The target is a kinase-like protein from the fungal order Sordariales, possibly a single domain of it. Its site is a largely hydrophobic helical surface with a neighbouring loop, and the binder is a 63-residue minibinder.

Target sequence: MASRAVTLSARLRDALVGLSNLHDKNIYHTDIKPSNIMMDTFKKSDGTIGLRNVQIIDLEEAARGAQHIPADIFSFGIVAIYVWLDRMIFYSDEANKAEDPSDIILRRHVSYFLNGIDDFHGFIEYHRGENDPLVNRFGGRLMSFSTEDKREPWTAWQPVDPQFTDLICRMTYLDPRRRITAREALQHPWFKE

Starting binder: MREPNYAAIFLRLWRANKRRRRGKLTEEEAVRSFRQIMIEDGGADPDDYTIEEARENYRFWMA

Modelled complex:
């Protein structure tokens, strides 16, 4: 039988092929989540697990707009963490009960996925610069961390396959212009193991 | 009451750190610049915010 790791990586690869095909047509999917990545399993004649019908469903939410394509890649990275590690990293009972949960989620975003001062600088440049309210909220959350209350950067999470760690980093850059494309991600070494 | 412009503070810090990475500043010069920016724009008290604390925070954020 194929290992769980091989099966899960193949599922993610096939979903990413589907996303790449949509992006090649300038179609983006605004609602990428685990339930939208459909796959069937079957037993091959050699005893290993095969996959078929891997696709992105719920195309009614799809829309045209190339500027939104990097957001799909970020969302795919979050789904990949869920599929691979069984963790919903932005889920919070506290946030779900809050009238405005965005500060809790934003602090986690900055805690996990800001890997370098150049990424945040690029994020500021991509948006409306220092006058953008969202940029200022990110900056405020970033400056709230200290040597006594540290970030939990994704790169420090253990145990995680280092190639998977690198792939997610490339999918989750804060600066959308740095973010890996679906086509480039398919060439990543993690999918070739 | 107005909140600090955190993005503007970060951009100023980032520009100073860029000079250090390009060899235009030593680490100590960059740390002194970092401390001064935090005093001027970040609300740090110059009598309490030591160079040692600034070095620790600089290394945490910028190095």
């Amino acid at each position: 039988m194929a290992s769980r790791a091989v099966t899960l990586s193949a599922r993610l690869r096939d979903a990413l092929v589907g996303l790449s095909n949509l992006h090649d047509k300038n179609i983006y999917h605004t609602d990428i989540k685990p339930s939208n990545i459909m796959m069937d399993t079957f037993k091959k004649s050699d005893g290993t697990i095969g996959l078929r019908n891997v696709q992105i469903i719920d195309l009614e939410e799809a829309a045209r707009g190339a500027q939104h394509i990097p957001a799909d890649i970020f969302s795919f990275g979050i789904v990949a963490i869920y599929v691979w590690l069984d963790r919903m990293i932005f889920y919070s009972d506290e946030a779900n009960k809050a009238e405005d949960p965005s500060d809790i989620i934003l602090r986690r975003h900055v805690s996990y996925f800001l890997n370098g001062i150049d990424d945040f600088h690029g994020f500021i440049e991509y948006h409306r610069g220092e006058n953008d309210p969202l940029v200022n909220r990110f900056g405020g959350r970033l400056m709230s961390f200290s040597t006594e209350d540290k970030r939990e950067p994704w790169t420090a999470w253990q145990p995680v396959d280092p190639q998977f760690t690198d792939l997610i980093c490339r999918m989750t850059y804060l600066d959308p212009r740095r973010r890996i494309t679906a086509r480039e991600a398919l060439q990543h070494p993690w999918f070739k193991e | 009451m107005r909140e600090p412009n955190y993005a503007a503070i970060f951009l100023r810090l980032w520009r100073a750190n860029k000079r250090r990475r390009r060899g235009k500043l030593t680490e100590e010069e960059a740390v002194r610049s970092f401390r001064q920016i935090m005093i001027e724009d970040g609300g740090a008290d110059p009598d309490d915010y030591t160079i040692e604390e600034a070095r620790e925070n600089y290394r945490f954020w910028m190095a």

Below, residues numbered up to 63 belong to the binder and higher numbers to the target. The binder's first helix lies against the target's Ile117, Phe120, Ile124, Leu142 and Met143, with polar contacts to Asp118 and Asn136. Its third helix reaches the loop around Phe145.

All structures and binding changes here are computed by a model, with nothing measured. Each variant is compared with its parent, the best design up to that point.

What does A7V/W61Q do? Computed binding goes up sharply. In the first helix, Ala7 rested on Glu130, whereas Val7 packs against Ile124, Val135 and Asn136 and makes a backbone hydrogen bond to Asn136. In the third helix, Trp61 lay on Leu142, and the smaller Gln61 meets Met143. The binder's Phe34 also gains Met143. Valine plausibly fills a hydrophobic gap, though this variant cannot divide the credit. Both replacements are carried forward.

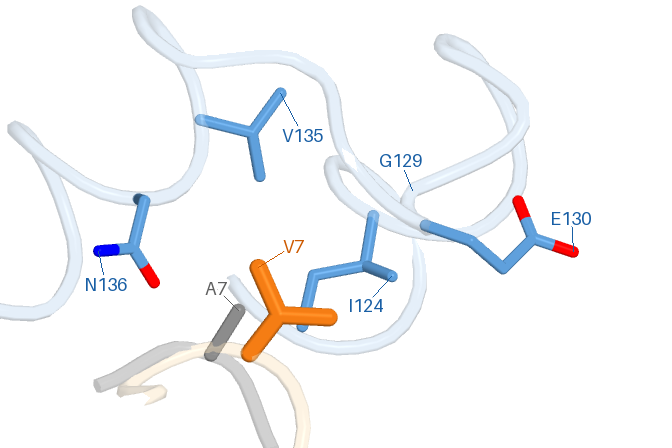
A7V near the target's Ile124, Glu130, Val135 and Asn136, with the old side chain gray, the new one orange and target residues blue. Only one of the repeated predictions is pictured each time, with dashes for its possible hydrogen bonds; some don't hold up in repeat predictions, and the text doesn't count them.

How does F10Y fare? It is expected to enhance affinity. The ring keeps its place against Ile117, Phe120, Gly139, Leu142 and Met143, and Tyr10 adds a hydrogen bond to the Met143 backbone. The hydroxyl likely supplies a polar anchor at no cost in packing. This variant becomes the parent.

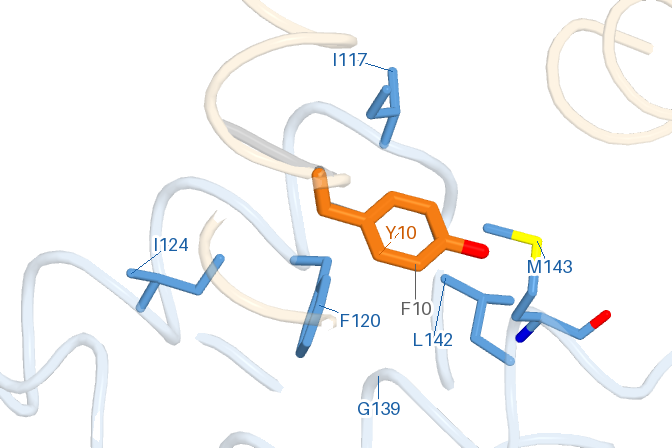
F10Y among the target's Ile117, Phe120, Leu142 and Met143.

What happens with Q61L? It underperforms in silico by a wide margin. Gln61 only grazes Leu142, Met143 and Phe145, while Leu61 settles on Leu142. However, Tyr10 loses its hydrogen bond, Phe34 leaves Met143 and Phe60 shifts along the target's loop. Leucine seems to gain local packing by unsettling its neighbours, so Gln61 stays.

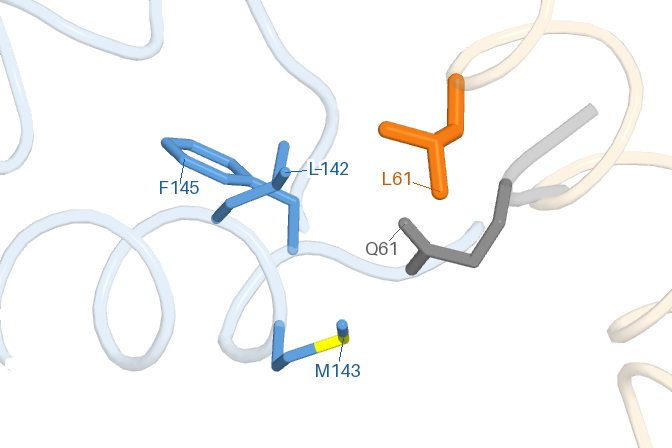
Q61L beside the target's Leu142, Met143 and Phe145.

What is the effect of Y10F/N57D? Computed binding goes down. Phe10 still packs on the hydrophobic surface, but loses Gly139 and Met143, hydrogen bond included. In the third helix, Asn57 brushed Met143, and Asp57 has no lasting contact. The missing hydroxyl fits the earlier result, although Asp57 may contribute. Neither replacement is kept.

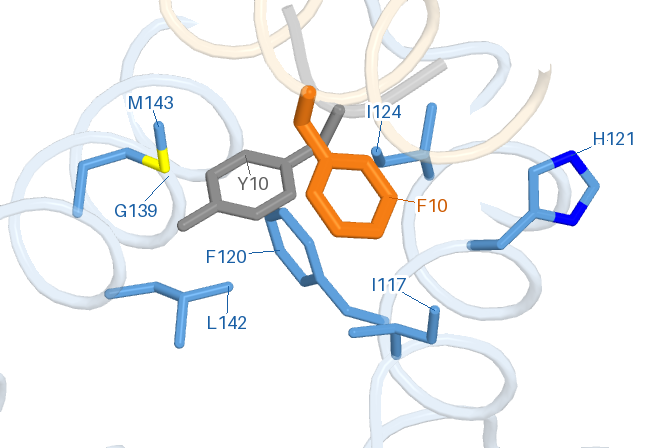
Y10F with the target's Ile117, Phe120, His121, Ile124 and Met143.

What about V7A on its own? It is expected to reduce affinity greatly. Ala7 retains only Glu130, giving up Ile124, Val135 and Asn136 along with the backbone hydrogen bond. This isolates position 7 and suggests that valine's extra methyl groups help seat the helix. The parent keeps Val7.

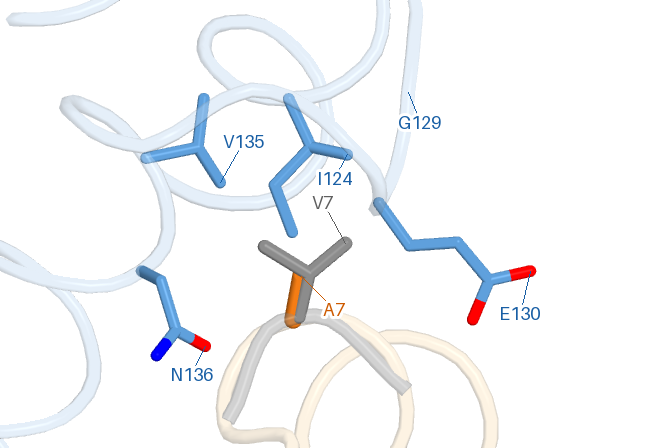
V7A near the target's Ile124, Glu130, Val135 and Asn136.

How does V7A/F60R compare? Computed binding is about unchanged. Ala7 again touches only Glu130. Phe60 lay along Phe145, Ser146 and Thr147, while Arg60 keeps Ser146 and hydrogen-bonds to the Phe145 backbone. Since V7A alone is so costly, arginine appears to compensate, perhaps because the loop offers polar partners. With no net gain, the parent stands.

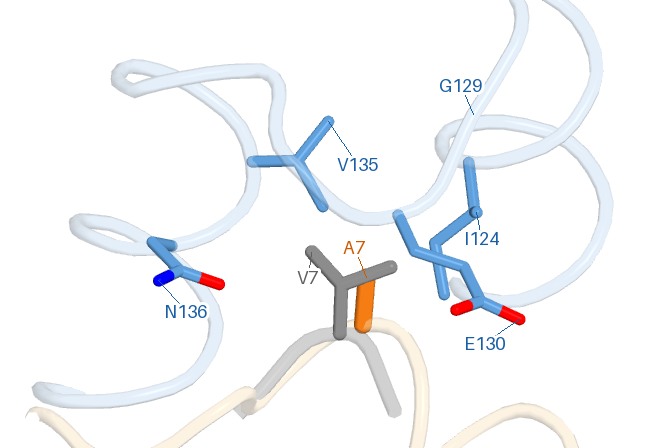
V7A, from V7A/F60R, facing the target's Ile124, Glu130, Val135 and Asn136.

What comes of E56D/F60V? This pair in the third helix outperforms the parent in silico. Glu56 had no steady partner, and Asp56 just reaches Thr147. Val60 covers the same loop residues as the larger Phe60, and Gln61 gains a hydrogen bond to the Leu142 backbone. A smaller side chain may let the helix settle better, but neither replacement is tested alone. Both are carried forward.

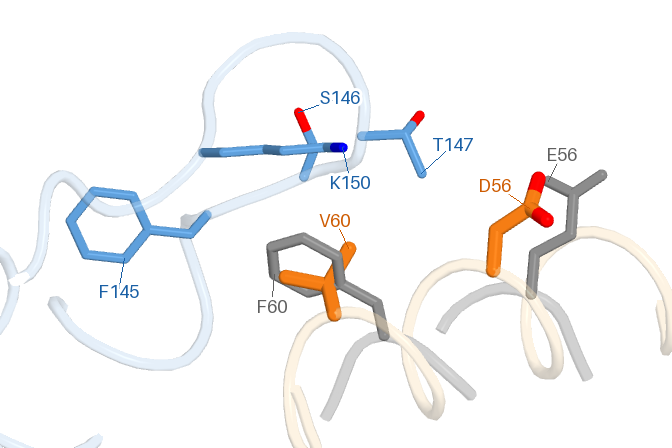
F60V and E56D by the target's Phe145, Ser146, Thr147 and Lys150.

What does E3Q do? Computed binding holds roughly level. In the binder's opening loop, both Glu3 and Gln3 merely skim Asn136, so removing the charge probably has little to act on. The parent is retained.

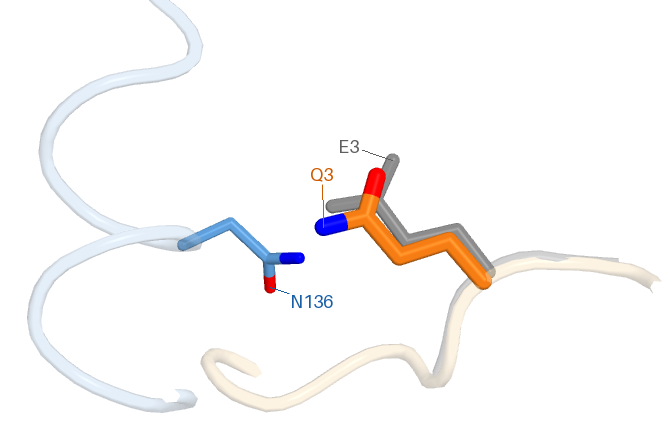
E3Q next to the target's Asn136.

How does Y10I fare? It is expected to reduce affinity. Ile10 keeps Ile117, Phe120, Gly139 and Leu142 and adds Ile124, but loses both the packing and the hydrogen bond at Met143. The binder's Leu13 also comes off Ile117. The short, branched side chain apparently cannot match tyrosine's reach, and Tyr10 stays.

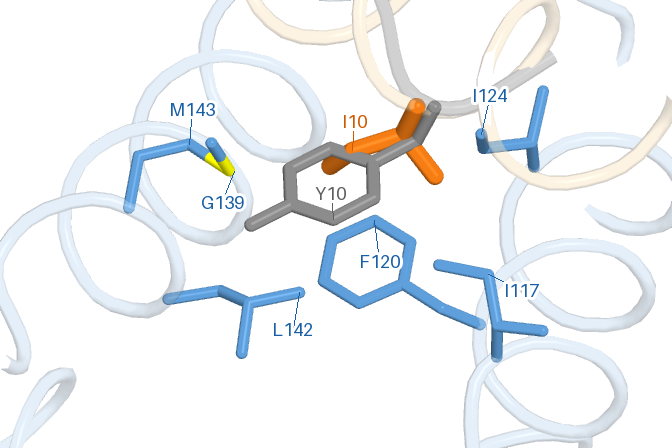
Y10I among the target's Ile117, Phe120, Ile124, Leu142 and Met143.

What happens with E3K? It performs much like the parent in silico. Lys3 loses the faint contact with Asn136, while the binder's Leu11 picks up Glu130. With negative, neutral and positive side chains all comparable, charge seems unimportant here. Glu3 remains.

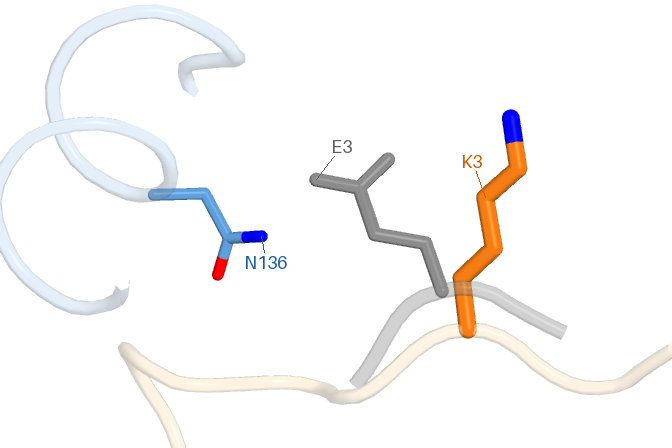
E3K near the target's Asn136.

What is the effect of L11W/Q61I? Computed binding goes down steeply. In the first helix, Leu11 packed on Ile124, and the bulkier Trp11 lies on His121 instead. Ile61 touches Leu142 and Met143 but lacks glutamine's hydrogen bond to Leu142. The Tyr10 hydrogen bond moves from Met143 to Gly139. This echoes the disturbance seen with Q61L, though either replacement could be responsible. Both are dropped.

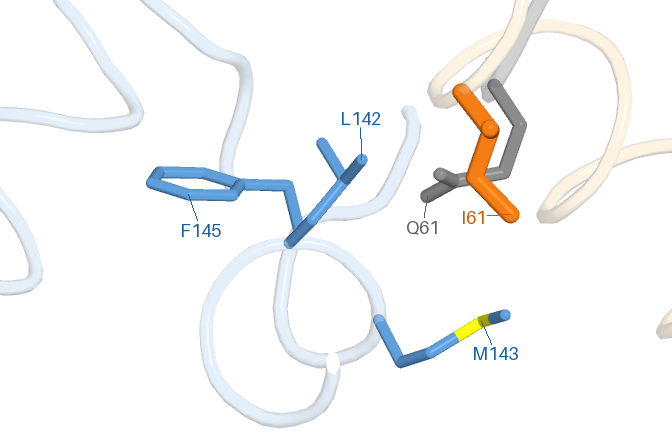
Q61I beside the target's Leu142, Met143 and Phe145.

What about A63E? It is expected to leave affinity about the same. At the binder's C-terminus, Ala63 grazed Arg151, while Glu63 forms a salt bridge with Lys150. Meanwhile, Tyr10 and Asn17 lose Ile117. The changes may cancel, or a salt bridge at a chain end may be worth little. The replacement is not adopted.

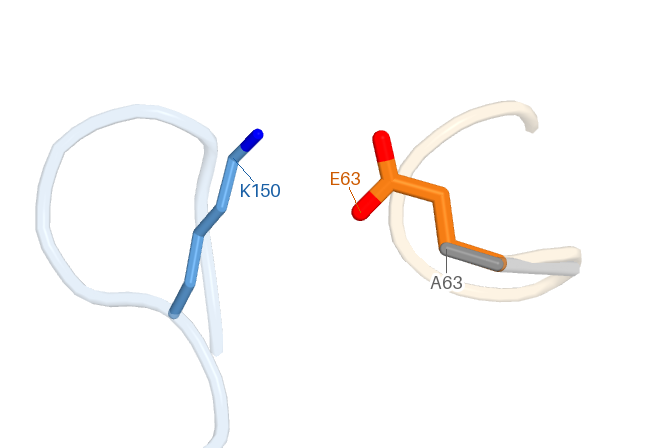
A63E with the target's Lys150.

How does Y10L compare? It underperforms in silico. Leu10 packs against the same target residues as tyrosine, Met143 included, but cannot make its side-chain hydrogen bond. Hydrophobic contact alone therefore seems insufficient, although the loss of the ring may also count. The parent keeps Tyr10.

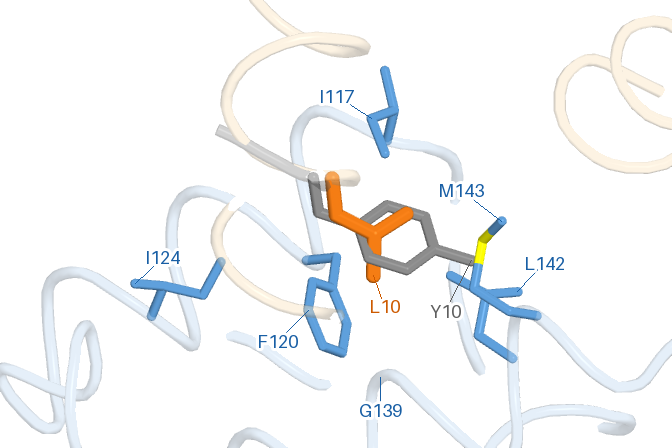
Y10L among the target's Ile117, Phe120, Gly139, Leu142 and Met143.

What comes of F34Y? It is expected to reduce affinity substantially. Phe34, in the second helix, packs on Met143, whereas Tyr34 hardly reaches it, and Leu13 loses Ile117. The added hydroxyl finds no hydrogen-bond partner on the target and may crowd a nonpolar spot, though these modest shifts do not fully explain so large a drop. Phe34 stays.

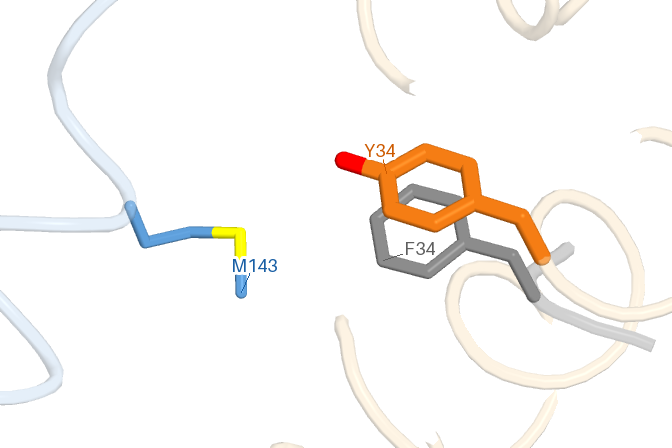
F34Y beside the target's Met143.

What does Y10M/R21M do? Computed binding goes down markedly. Met10 holds Ile117, Phe120 and Leu142 but loses Gly139, Met143 and the hydrogen bond. Farther along the first helix, uncharged Met21 gives up the salt bridge from Arg21 to Asp118, which the binder's Lys18 now takes on. Two polar anchors change together, so their costs cannot be separated. The parent is unchanged.

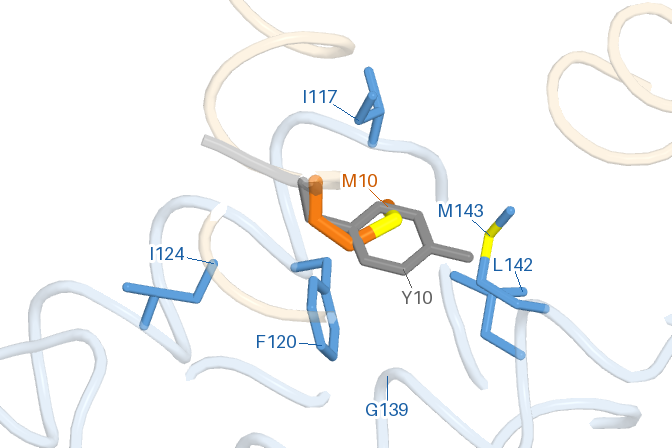
Y10M with the target's Ile117, Phe120, Gly139, Leu142 and Met143.

How does Y6F/Q61L fare? It underperforms badly in silico. In the first helix, Phe6 preserves the Tyr6 contacts with Asn136, Gly139, Gly140 and Met143, including the backbone hydrogen bond. Leu61 keeps packing but loses the hydrogen bond to Leu142, and Tyr10 again loses its bond to Met143. Given the earlier Q61L result, leucine is the likelier cause. Neither replacement is kept.

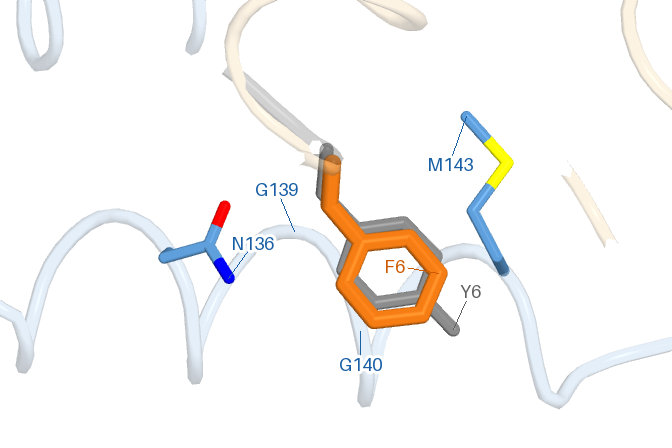
Y6F against the target's Asn136, Gly139, Gly140 and Met143.

The best design overall carries A7V/F10Y/E56D/F60V/W61Q. It far outperforms the starting binder in silico, and its interface is predicted with confidence.

Final binder: MREPNYVAIYLRLWRANKRRRRGKLTEEEAVRSFRQIMIEDGGADPDDYTIEEARDNYRVQMA

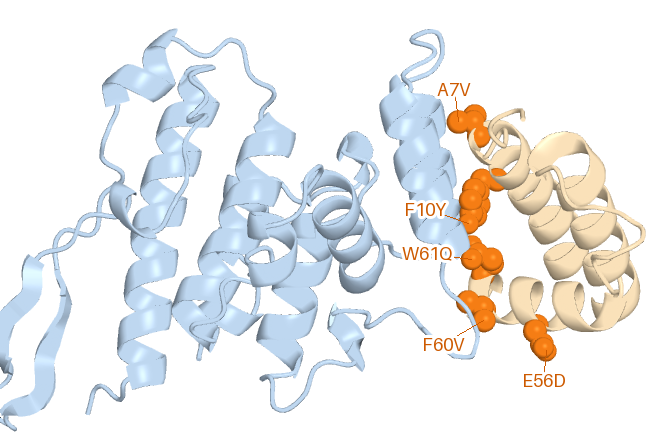
The whole final complex, with the target pale blue, the binder pale orange and side chains that differ from the start as orange spheres.

For this target, the predictions favor hydrophobic packing secured by hydrogen bonds to the target's backbone. The binder's first helix carries most of the interface. Position 7 favors valine against Ile124, Val135 and Asn136. Position 10 favors tyrosine, which spans the surface from Ile117 to Met143 and bonds to the Met143 backbone. Around them, the best design keeps an aromatic ring at position 6 over Gly139 and Gly140, Leu11 on Ile124, and Trp14 and Arg21 engaging Asp118, though none of these is tested alone.

From the other helices, the predictions favor phenylalanine at 34 against Met143 and polar glutamine at 61 beside the Leu142 backbone. Position 60 appears more tolerant, with valine, accompanied by Asp56, serving in the best design. The choices to avoid are alanine at 7, purely nonpolar side chains at 10 or 61, and tyrosine at 34. Changing the charge at positions 3 or 63 brings no clear predicted benefit.